# Side-chain replacements in a minibinder against a helix-turn-helix protein

A loop arginine, set between a glycine and a second arginine, is the most distinctive residue of the site considered here. It belongs to the target, a helix-turn-helix domain-containing protein from Alphaproteobacteria.

Target sequence: MSTYLTQREAAEALRLSERTLERHRLTGTGPRFVKAGRRVLYRPADIEAWAEANTYASTSESKEVANG

The starting design is a 92-residue minibinder: GAEILSIERVHVRNARGQEFDAYEAHVRVTDASGRVRTVDLERPLEADAEPLDPNREQVFFVPKSELSEADARSVSRALRRQNPNMRLFTYN

The predicted pose of the binder on its target:
Amino acid sequence: MSTYLTQREAAEALRLSERTLERHRLTGTGPRFVKAGRRVLYRPADIEAWAEANTYASTSESKEVANG
Amino acid sequence: GAEILSIERVHVRNARGQEFDAYEAHVRVTDASGRVRTVDLERPLEADAEPLDPNREQVFFVPKSELSEADARSVSRALRRQNPNMRLFTYN
Repeated sequence: MSTYLTQREAAEALRLSERTLERHRLTGTGPRFVKAGRRVLYRPADIEAWAEANTYASTSESKEVANG
Repeated sequence: GAEILSIERVHVRNARGQEFDAYEAHVRVTDASGRVRTVDLERPLEADAEPLDPNREQVFFVPKSELSEADARSVSRALRRQNPNMRLFTYN
């Protein structure tokens, strides 16, 4: 049985911050995704395929700069 | 300190040929030594159906290599002065 992952779950699986994954989605550089209304969902297979294609990608997690 | 000079909506075509709209913020940064430079921040947008909710968090992105932590804090404060929902996020 296939399971869809939320953006948060997909980011965790990729060891990325949720915002880094969101940036990839918006700029067209991330895993394939499914949009159901406003929901963004990822299939595990698409996440794995993207990870394999981007094996050189950074392992460092990006951080939000603290407000003031 | 930092000062937002302008925020413009632009159309971007990246090196992979992918296209998206974004807000580009042009920011003047004065570091602790008094040196002044400009930095560009990018807020990529959802396809046209999504970008019109002004009350949601607005995250602007910049490569971590572009700003020291101190300068990033100054830019974050400048964004919040412009709009309290604006945030800076640095990425690798």

All structures and effects on binding described here are computed rather than measured, and rest on how a structure prediction model judges the interface. Each step makes one or more replacements in the best design so far, called the reference, and is compared with it. The first reference is the starting design, which the model cannot place reliably on the target.

Step 1. E57A/F89L removes a carboxylate from a binder loop and an aromatic ring from strand 5. With the starting placement uncertain, neither old residue has assignable contacts. Predicted affinity is lower, and the pair is discarded. The variant has no reliable placement either, so contacts cannot explain the decline.

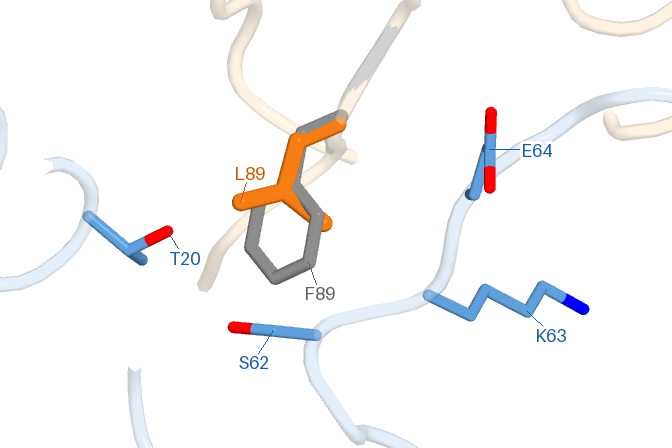
F89L near target Thr20, Ser62, Lys63 and Glu64, with the old binder overlaid on the new pose, the old side chain gray, the new one orange and target residues blue. Here and below, any dashes link polar atoms that lie close in one sampled model; the text follows the consensus of the predictions, so the two can differ.

Step 2. R80I/L88H puts a branched hydrophobic residue in binder helix 1 and an imidazole in strand 5, again at positions without defined partners. The variant is a poorer predicted binder and is set aside. Its position on the target remains unresolved, which leaves the cause open.

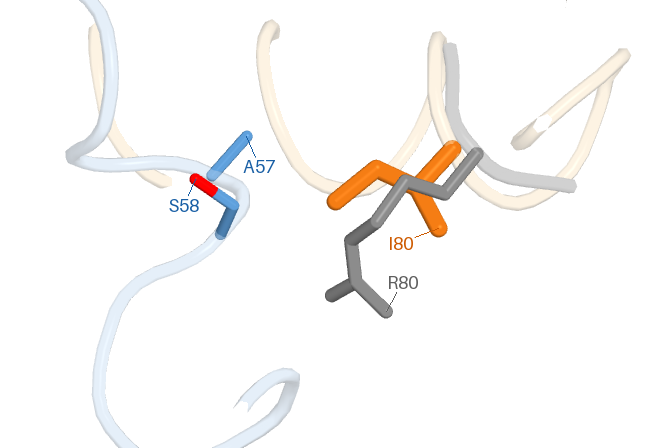
R80I near target Ala57 and Ser58, with the old binder overlaid on the new pose.

Step 3. L88Y/Y91R changes binder Leu88 and Tyr91 in strand 5, neither of which can yet be assigned a contact. The combination is predicted to be harmful, so the starting design remains the reference. No dependable complex emerges from which to infer a reason.

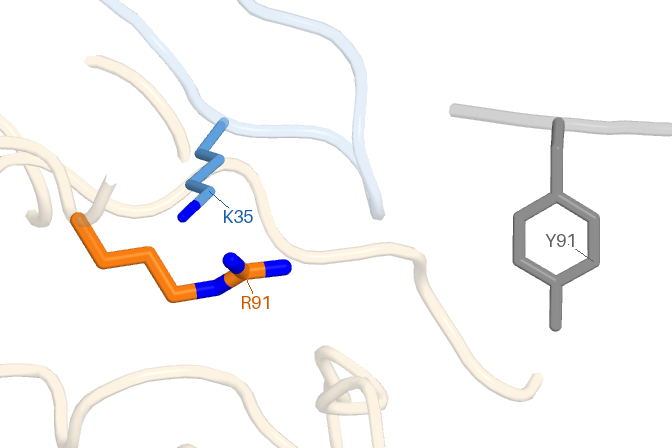
Y91R near target Lys35, with the old binder overlaid on the new pose.

Step 4. R9Y/F89M removes a positive charge from binder strand 1 and trades a rigid ring in strand 5 for a flexible thioether. The old residues have no established partners. Predicted affinity is higher, and the variant becomes the reference. The binder now takes a defined position, with Met89 against target Arg19, Ser62, Lys63 and Glu64, while Tyr9 makes no persistent contact. Methionine may adapt well to this surface, but an indirect contribution from Tyr9 cannot be excluded.

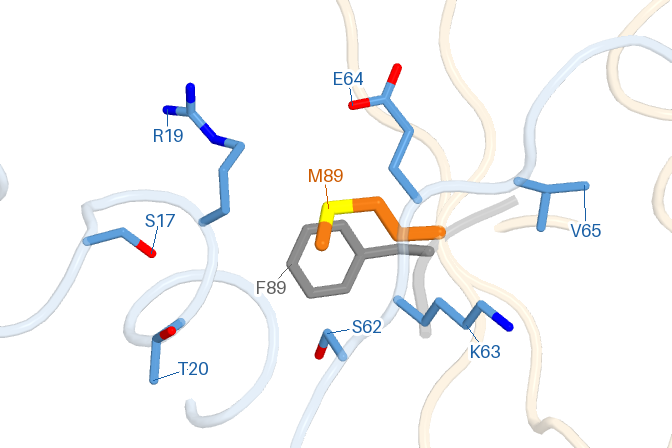
F89M among target Ser17, Arg19, Thr20 and Ser62 to Val65.

Step 5. E46M replaces a binder loop glutamate that forms a salt bridge with target Arg39, rests on Gln7 and hydrogen-bonds to its backbone. It also pairs main chain to main chain with target Val40 and lies near the like-charged Glu18. The replacement is predicted to be harmful and is dropped. Met46 keeps the Gln7 packing and Val40 pairing but loses the polar side-chain contacts, and binder Asp48 loses its salt bridge to target Arg38. These losses probably outweigh any relief of repulsion from Glu18.

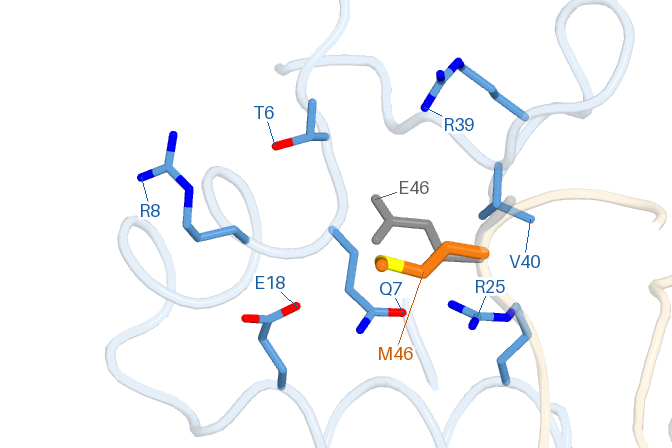
E46M with target Gln7, Glu18, Arg39, Val40 and neighboring residues.

Step 6. R77S shortens a residue of binder helix 1 that leans on Asn67, near the target's C terminus. Predicted affinity is essentially unchanged, and the reference keeps Arg77. Ser77 hydrogen-bonds to the backbone of target Gly68, apparently exchanging one peripheral contact for another of similar worth.

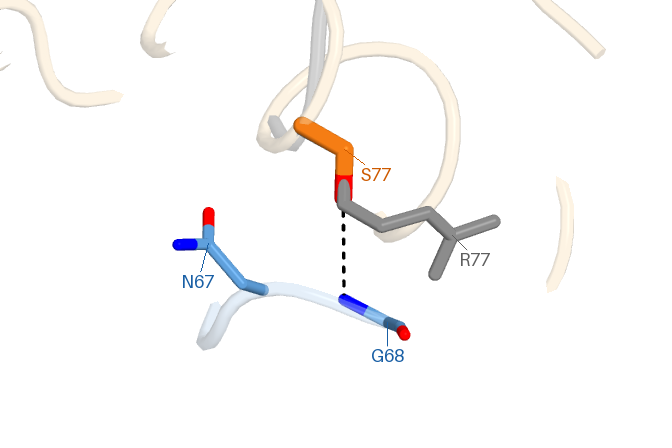
R77S beside target Asn67 and Gly68.

Step 7. E57D removes a methylene from a binder loop glutamate that forms a salt bridge with target Arg19. The change is predicted to be harmless, but brings no gain and is not adopted. Asp57 has no lasting contact with the target, which suggests that the bridge contributes little in this reference.

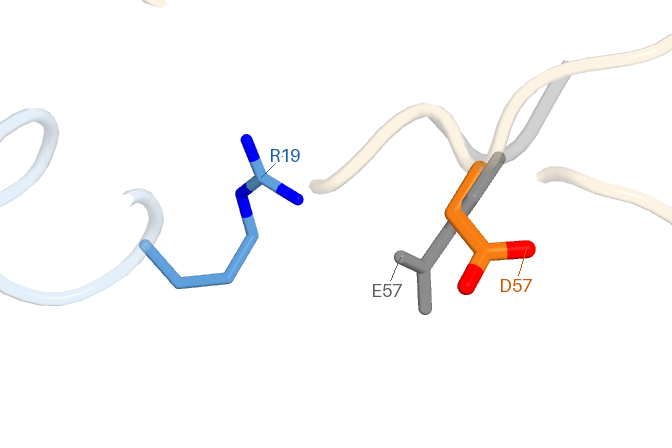
E57D beside target Arg19.

Step 8. L45M alters a binder loop residue whose backbone hydrogen-bonds to target Arg25. The result is a poorer predicted binder, and Leu45 stays. Met45 preserves that bond, but binder Glu46 loses its hydrogen bond to target Gln7, and binder Asp48 its salt bridge to target Arg38. Leucine may help hold the loop in a shape that lets its acidic neighbors reach their partners.

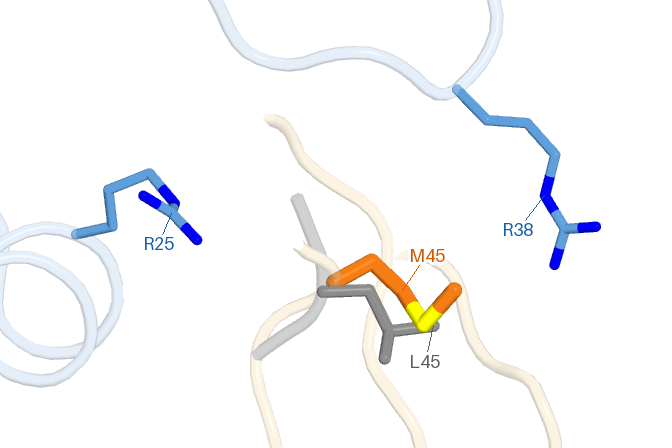
L45M with target Arg25 and Arg38.

Step 9. N14D/T90S changes binder strands 1 and 5. Asn14 hydrogen-bonds to the backbone of target Arg25 and lies against Gly28, while binder Thr90 pairs through its main chain with target Lys63. Predicted affinity is far lower, and both replacements are rejected. The model can no longer position the binder with confidence. Aspartate lacks the amide hydrogen-bond donor of asparagine, a plausible cause, although this step does not separate the two changes.

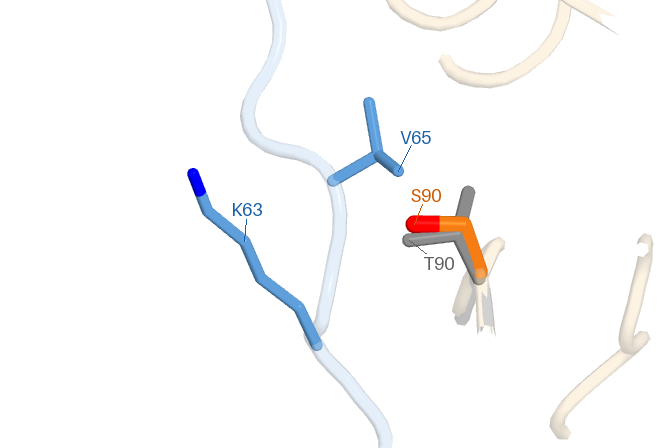
T90S near target Lys63 and Val65, with the variant overlaid on the reference pose.

Step 10. N14F alone puts an aromatic ring in place of the binder amide that meets target Arg25 and Gly28. It is predicted to be very harmful, and Asn14 is retained. The defined binding mode again disappears. Neither phenylalanine nor aspartate can donate a side-chain hydrogen bond, so both results fit a need for a compact donor against the target backbone.

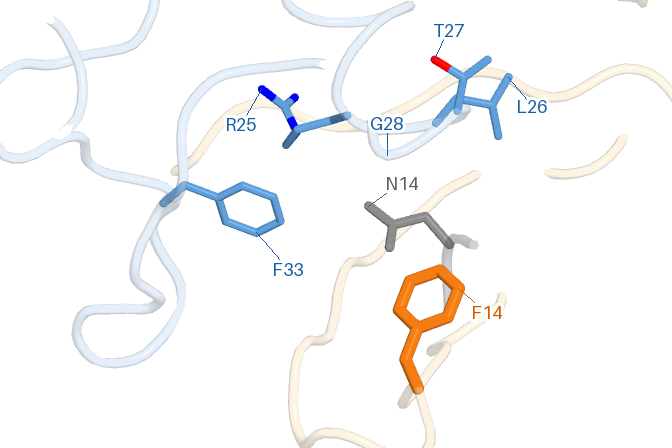
N14F near target Arg25 to Gly28 and Phe33, with the variant overlaid on the reference pose.

Step 11. A47E/A49Y enlarges two binder loop alanines. Ala47 only grazes target Arg38 and Arg39, and Ala49 has no consistent partner. The variant is a far better predicted binder and becomes the reference. Glu47 forms a salt bridge with Arg39, and both new side chains lie against Arg38. Binder Asp48 shifts its salt bridge from Arg38 to target Lys35, which loses its pairing with binder Asp21. Added negative charge and a ring alongside arginine probably suit this basic patch, though the share due to each is unknown.

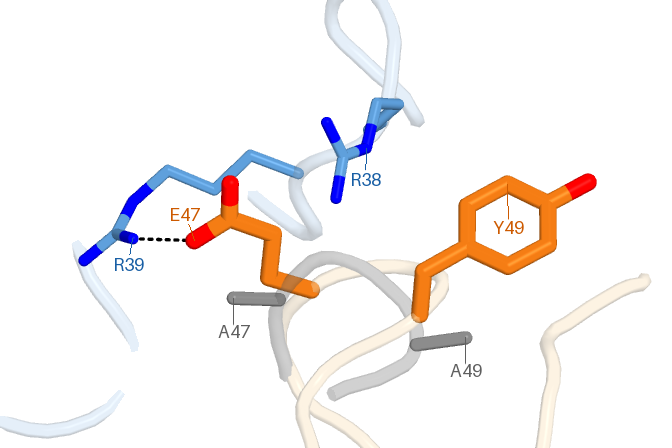
A47E/A49Y with target Arg38 and Arg39.

Step 12. R73S/L88I changes binder Arg73 in helix 1, which touches target Gly68, and binder Leu88 in strand 5, which packs and pairs backbones with target Val65. Predicted affinity stays about level, and the reference stands. Ile88 keeps the Val65 contacts, and Ser73 merely brushes Val65 and Ala66. Binder Ser76 and Arg80 lose their contacts with target Val65 and Glu64, respectively, suggesting that the helix gains little from the target's C-terminal end.

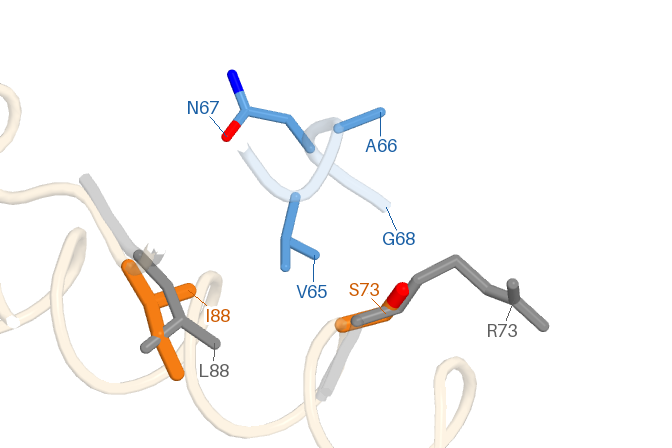
R73S/L88I along target Val65 to Gly68.

Step 13. E46L/R77L places leucine at two binder positions. Glu46 in the loop engages target Gln7, Arg39 and Val40, whereas Arg77 in the helix now scarcely reaches Gly68. The pair is predicted to be strongly harmful and is not kept. Leu46 loses the Arg39 salt bridge and the Gln7 hydrogen bond, and Leu77 has no stable contact. A new bridge from binder Glu47 to target Arg38 does not compensate. Steps 5 and 6 point to position 46 as the likelier cause.

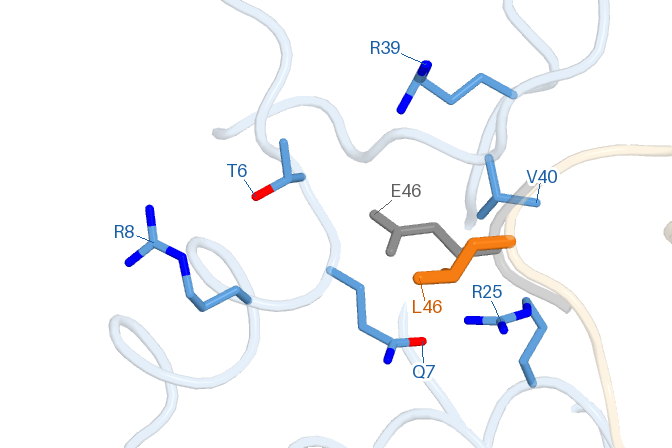
E46L with target Gln7, Arg25, Arg39, Val40 and neighboring residues.

Step 14. T90V exchanges a hydroxyl for a methyl in binder strand 5, where the backbone pairs with target Lys63. The replacement is predicted to be harmless, without enough benefit to be carried forward. Val90 maintains the pairing and adds packing against target Lys63 and Val65, which appears to be worth little.

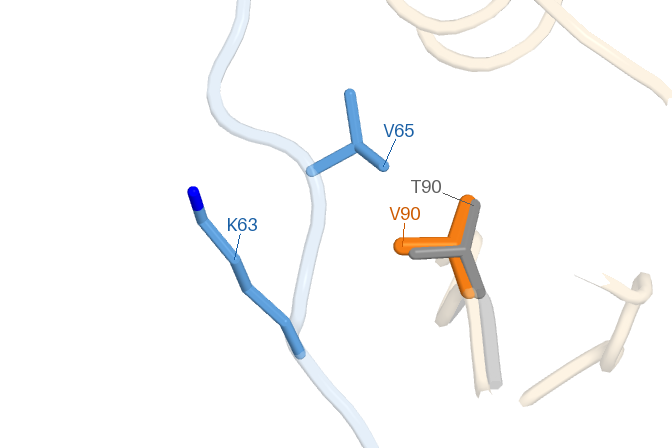
T90V beside target Lys63 and Val65.

Step 15. L45Y/D48Y introduces two large rings into the binder's acidic loop. Leu45 bonds through its backbone to target Arg25, while Asp48 forms a salt bridge with target Lys35 and holds Arg38 through packing and backbone hydrogen bonds. Predicted affinity is much lower, and the variant is discarded. No reliable complex remains. Lost charge, a distorted loop or both could be responsible.

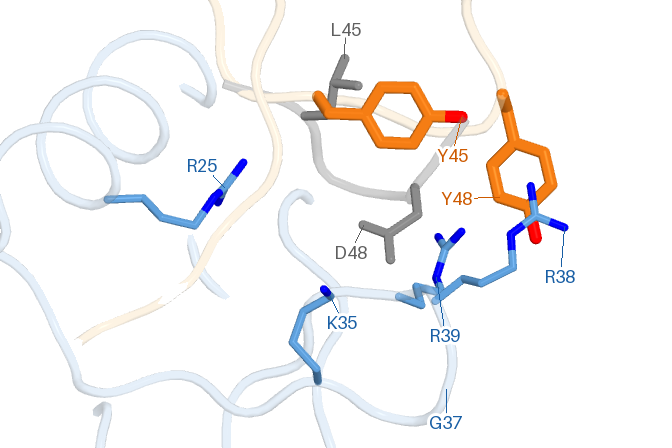
L45Y/D48Y near target Arg25, Lys35 and Gly37 to Arg39, with the variant overlaid on the reference pose.

Step 16. E19L/E46T removes two binder carboxylates. Glu19 in strand 2 lightly touches target Phe33 and Lys35, and Glu46 has its contacts with target Gln7, Arg39 and Val40. This is a far poorer predicted binder, so both glutamates stay. Leu19 skims Phe33, and Thr46 retains only the Gln7 packing and Val40 pairing. Binder Glu47 also loses its bridge to Arg39, and Tyr49 leaves Arg38. As with methionine and leucine, the missing carboxylate at position 46 is the probable cause, although E19L may contribute.

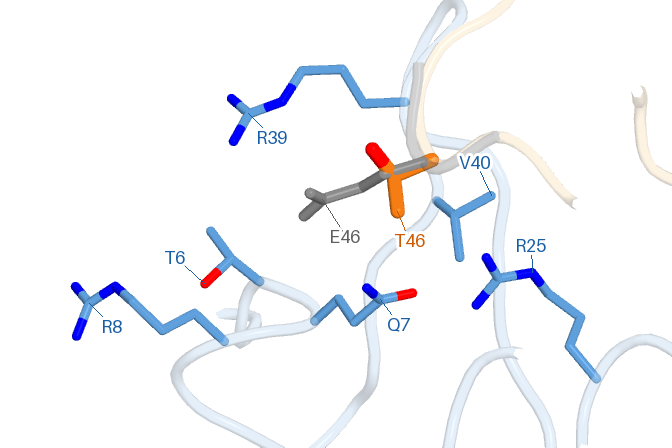
E46T with target Gln7, Arg25, Arg39, Val40 and neighboring residues.

Step 17. R16P replaces a binder loop arginine that rests on target Gly28, close to the like-charged Arg32. It is predicted to be severely harmful and is rejected. The binder loses its defined placement. Proline restricts the backbone and lacks arginine's reach and hydrogen-bond donors, which may cost more than removing the repulsion saves.

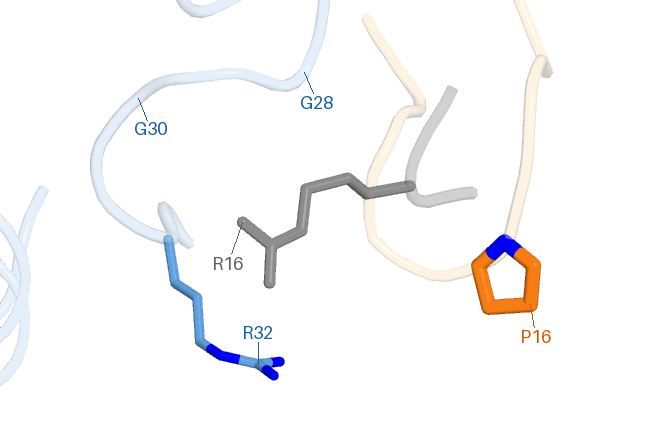
R16P near target Gly28, Gly30 and Arg32, with the variant overlaid on the reference pose.

Step 18. E57D is made again, now in the reference carrying A47E/A49Y, where binder Glu57 lies near the like-charged target Glu64. Predicted affinity is lower, and Glu57 remains. Asp57 has no regular partner, binder Arg87 settles against Glu64, and binder Tyr49 loses its packing on target Arg38. That last loss may explain the difference from step 7, since the effect of a replacement can depend on its background.

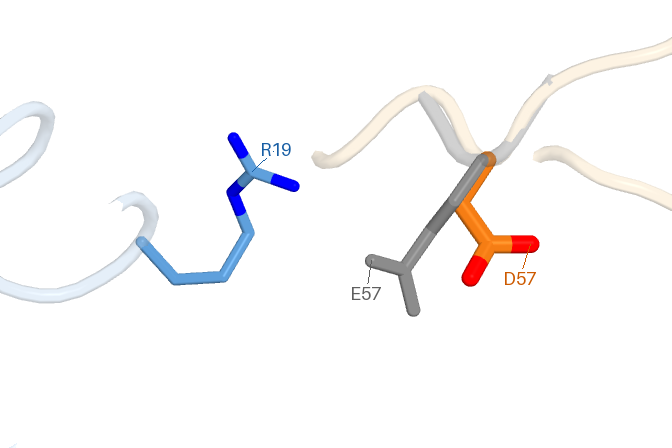
E57D shown with target Arg19.

Step 19. E42Y replaces a glutamate in binder strand 3 that lies against target Leu26. The replacement is predicted to be helpful and is adopted. Tyr42 contacts the same leucine, and an aromatic ring is probably a more suitable neighbor than a carboxylate for this nonpolar side chain.

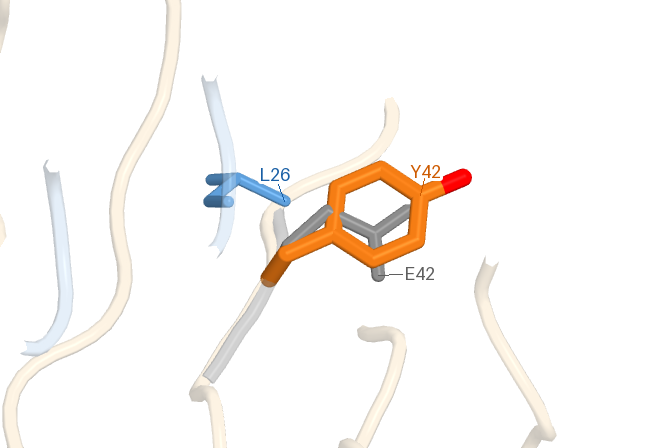
E42Y beside target Leu26.

The best design overall is that of step 19, which carries R9Y/E42Y/A47E/A49Y/F89M. It is a far better predicted binder than the starting design, and its interface is modelled with confidence.

Final sequence: GAEILSIEYVHVRNARGQEFDAYEAHVRVTDASGRVRTVDLYRPLEEDYEPLDPNREQVFFVPKSELSEADARSVSRALRRQNPNMRLMTYN

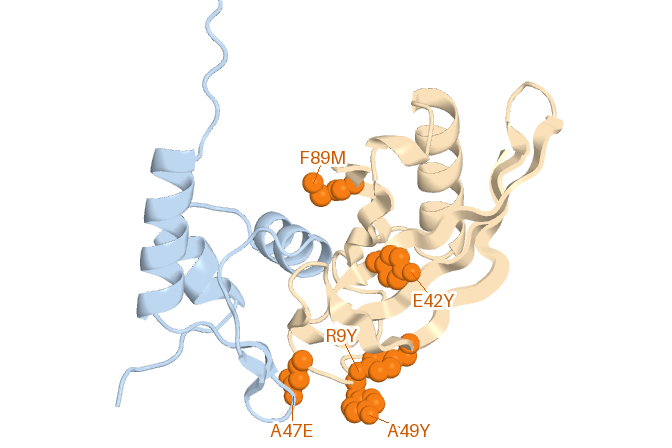
The final complex, with the target pale blue, the binder pale orange and side chains that differ from the start as orange spheres.

The predictions favor an acidic binder loop facing target Lys35, Arg38 and Arg39. Glutamate at binder position 46 has the strongest support, reaching both Arg39 and the Gln7 backbone while its main chain pairs with Val40. Binder Asp48 pairs with Lys35, and Leu45 appears to support the loop. Glu47 and Tyr49, favored as a pair, both lie against Arg38, although the Glu47 salt bridge is absent from the final model.

Along the target helix from Arg19 to Thr27, the predictions favor aromatic and nonpolar side chains. Binder Phe20, Tyr42, Phe61 and Tyr91 surround target Leu26, while binder Val59, Phe61 and Met89 lie along target Arg19, with Glu57 supplying the opposite charge. The target backbone at Arg25, Gly28 and Gly30 is met by hydrogen-bond donors, binder Asn14 and Arg16.

The predictions disfavor uncharged replacements at binder position 46, loss of the amide at 14, proline at 16, methionine at 45, tyrosines at 45 and 48 together and, once Glu47 and Tyr49 are present, aspartate at 57. Adjusting contacts with the target's last few residues brings little predicted gain, and those residues lie outside the final interface.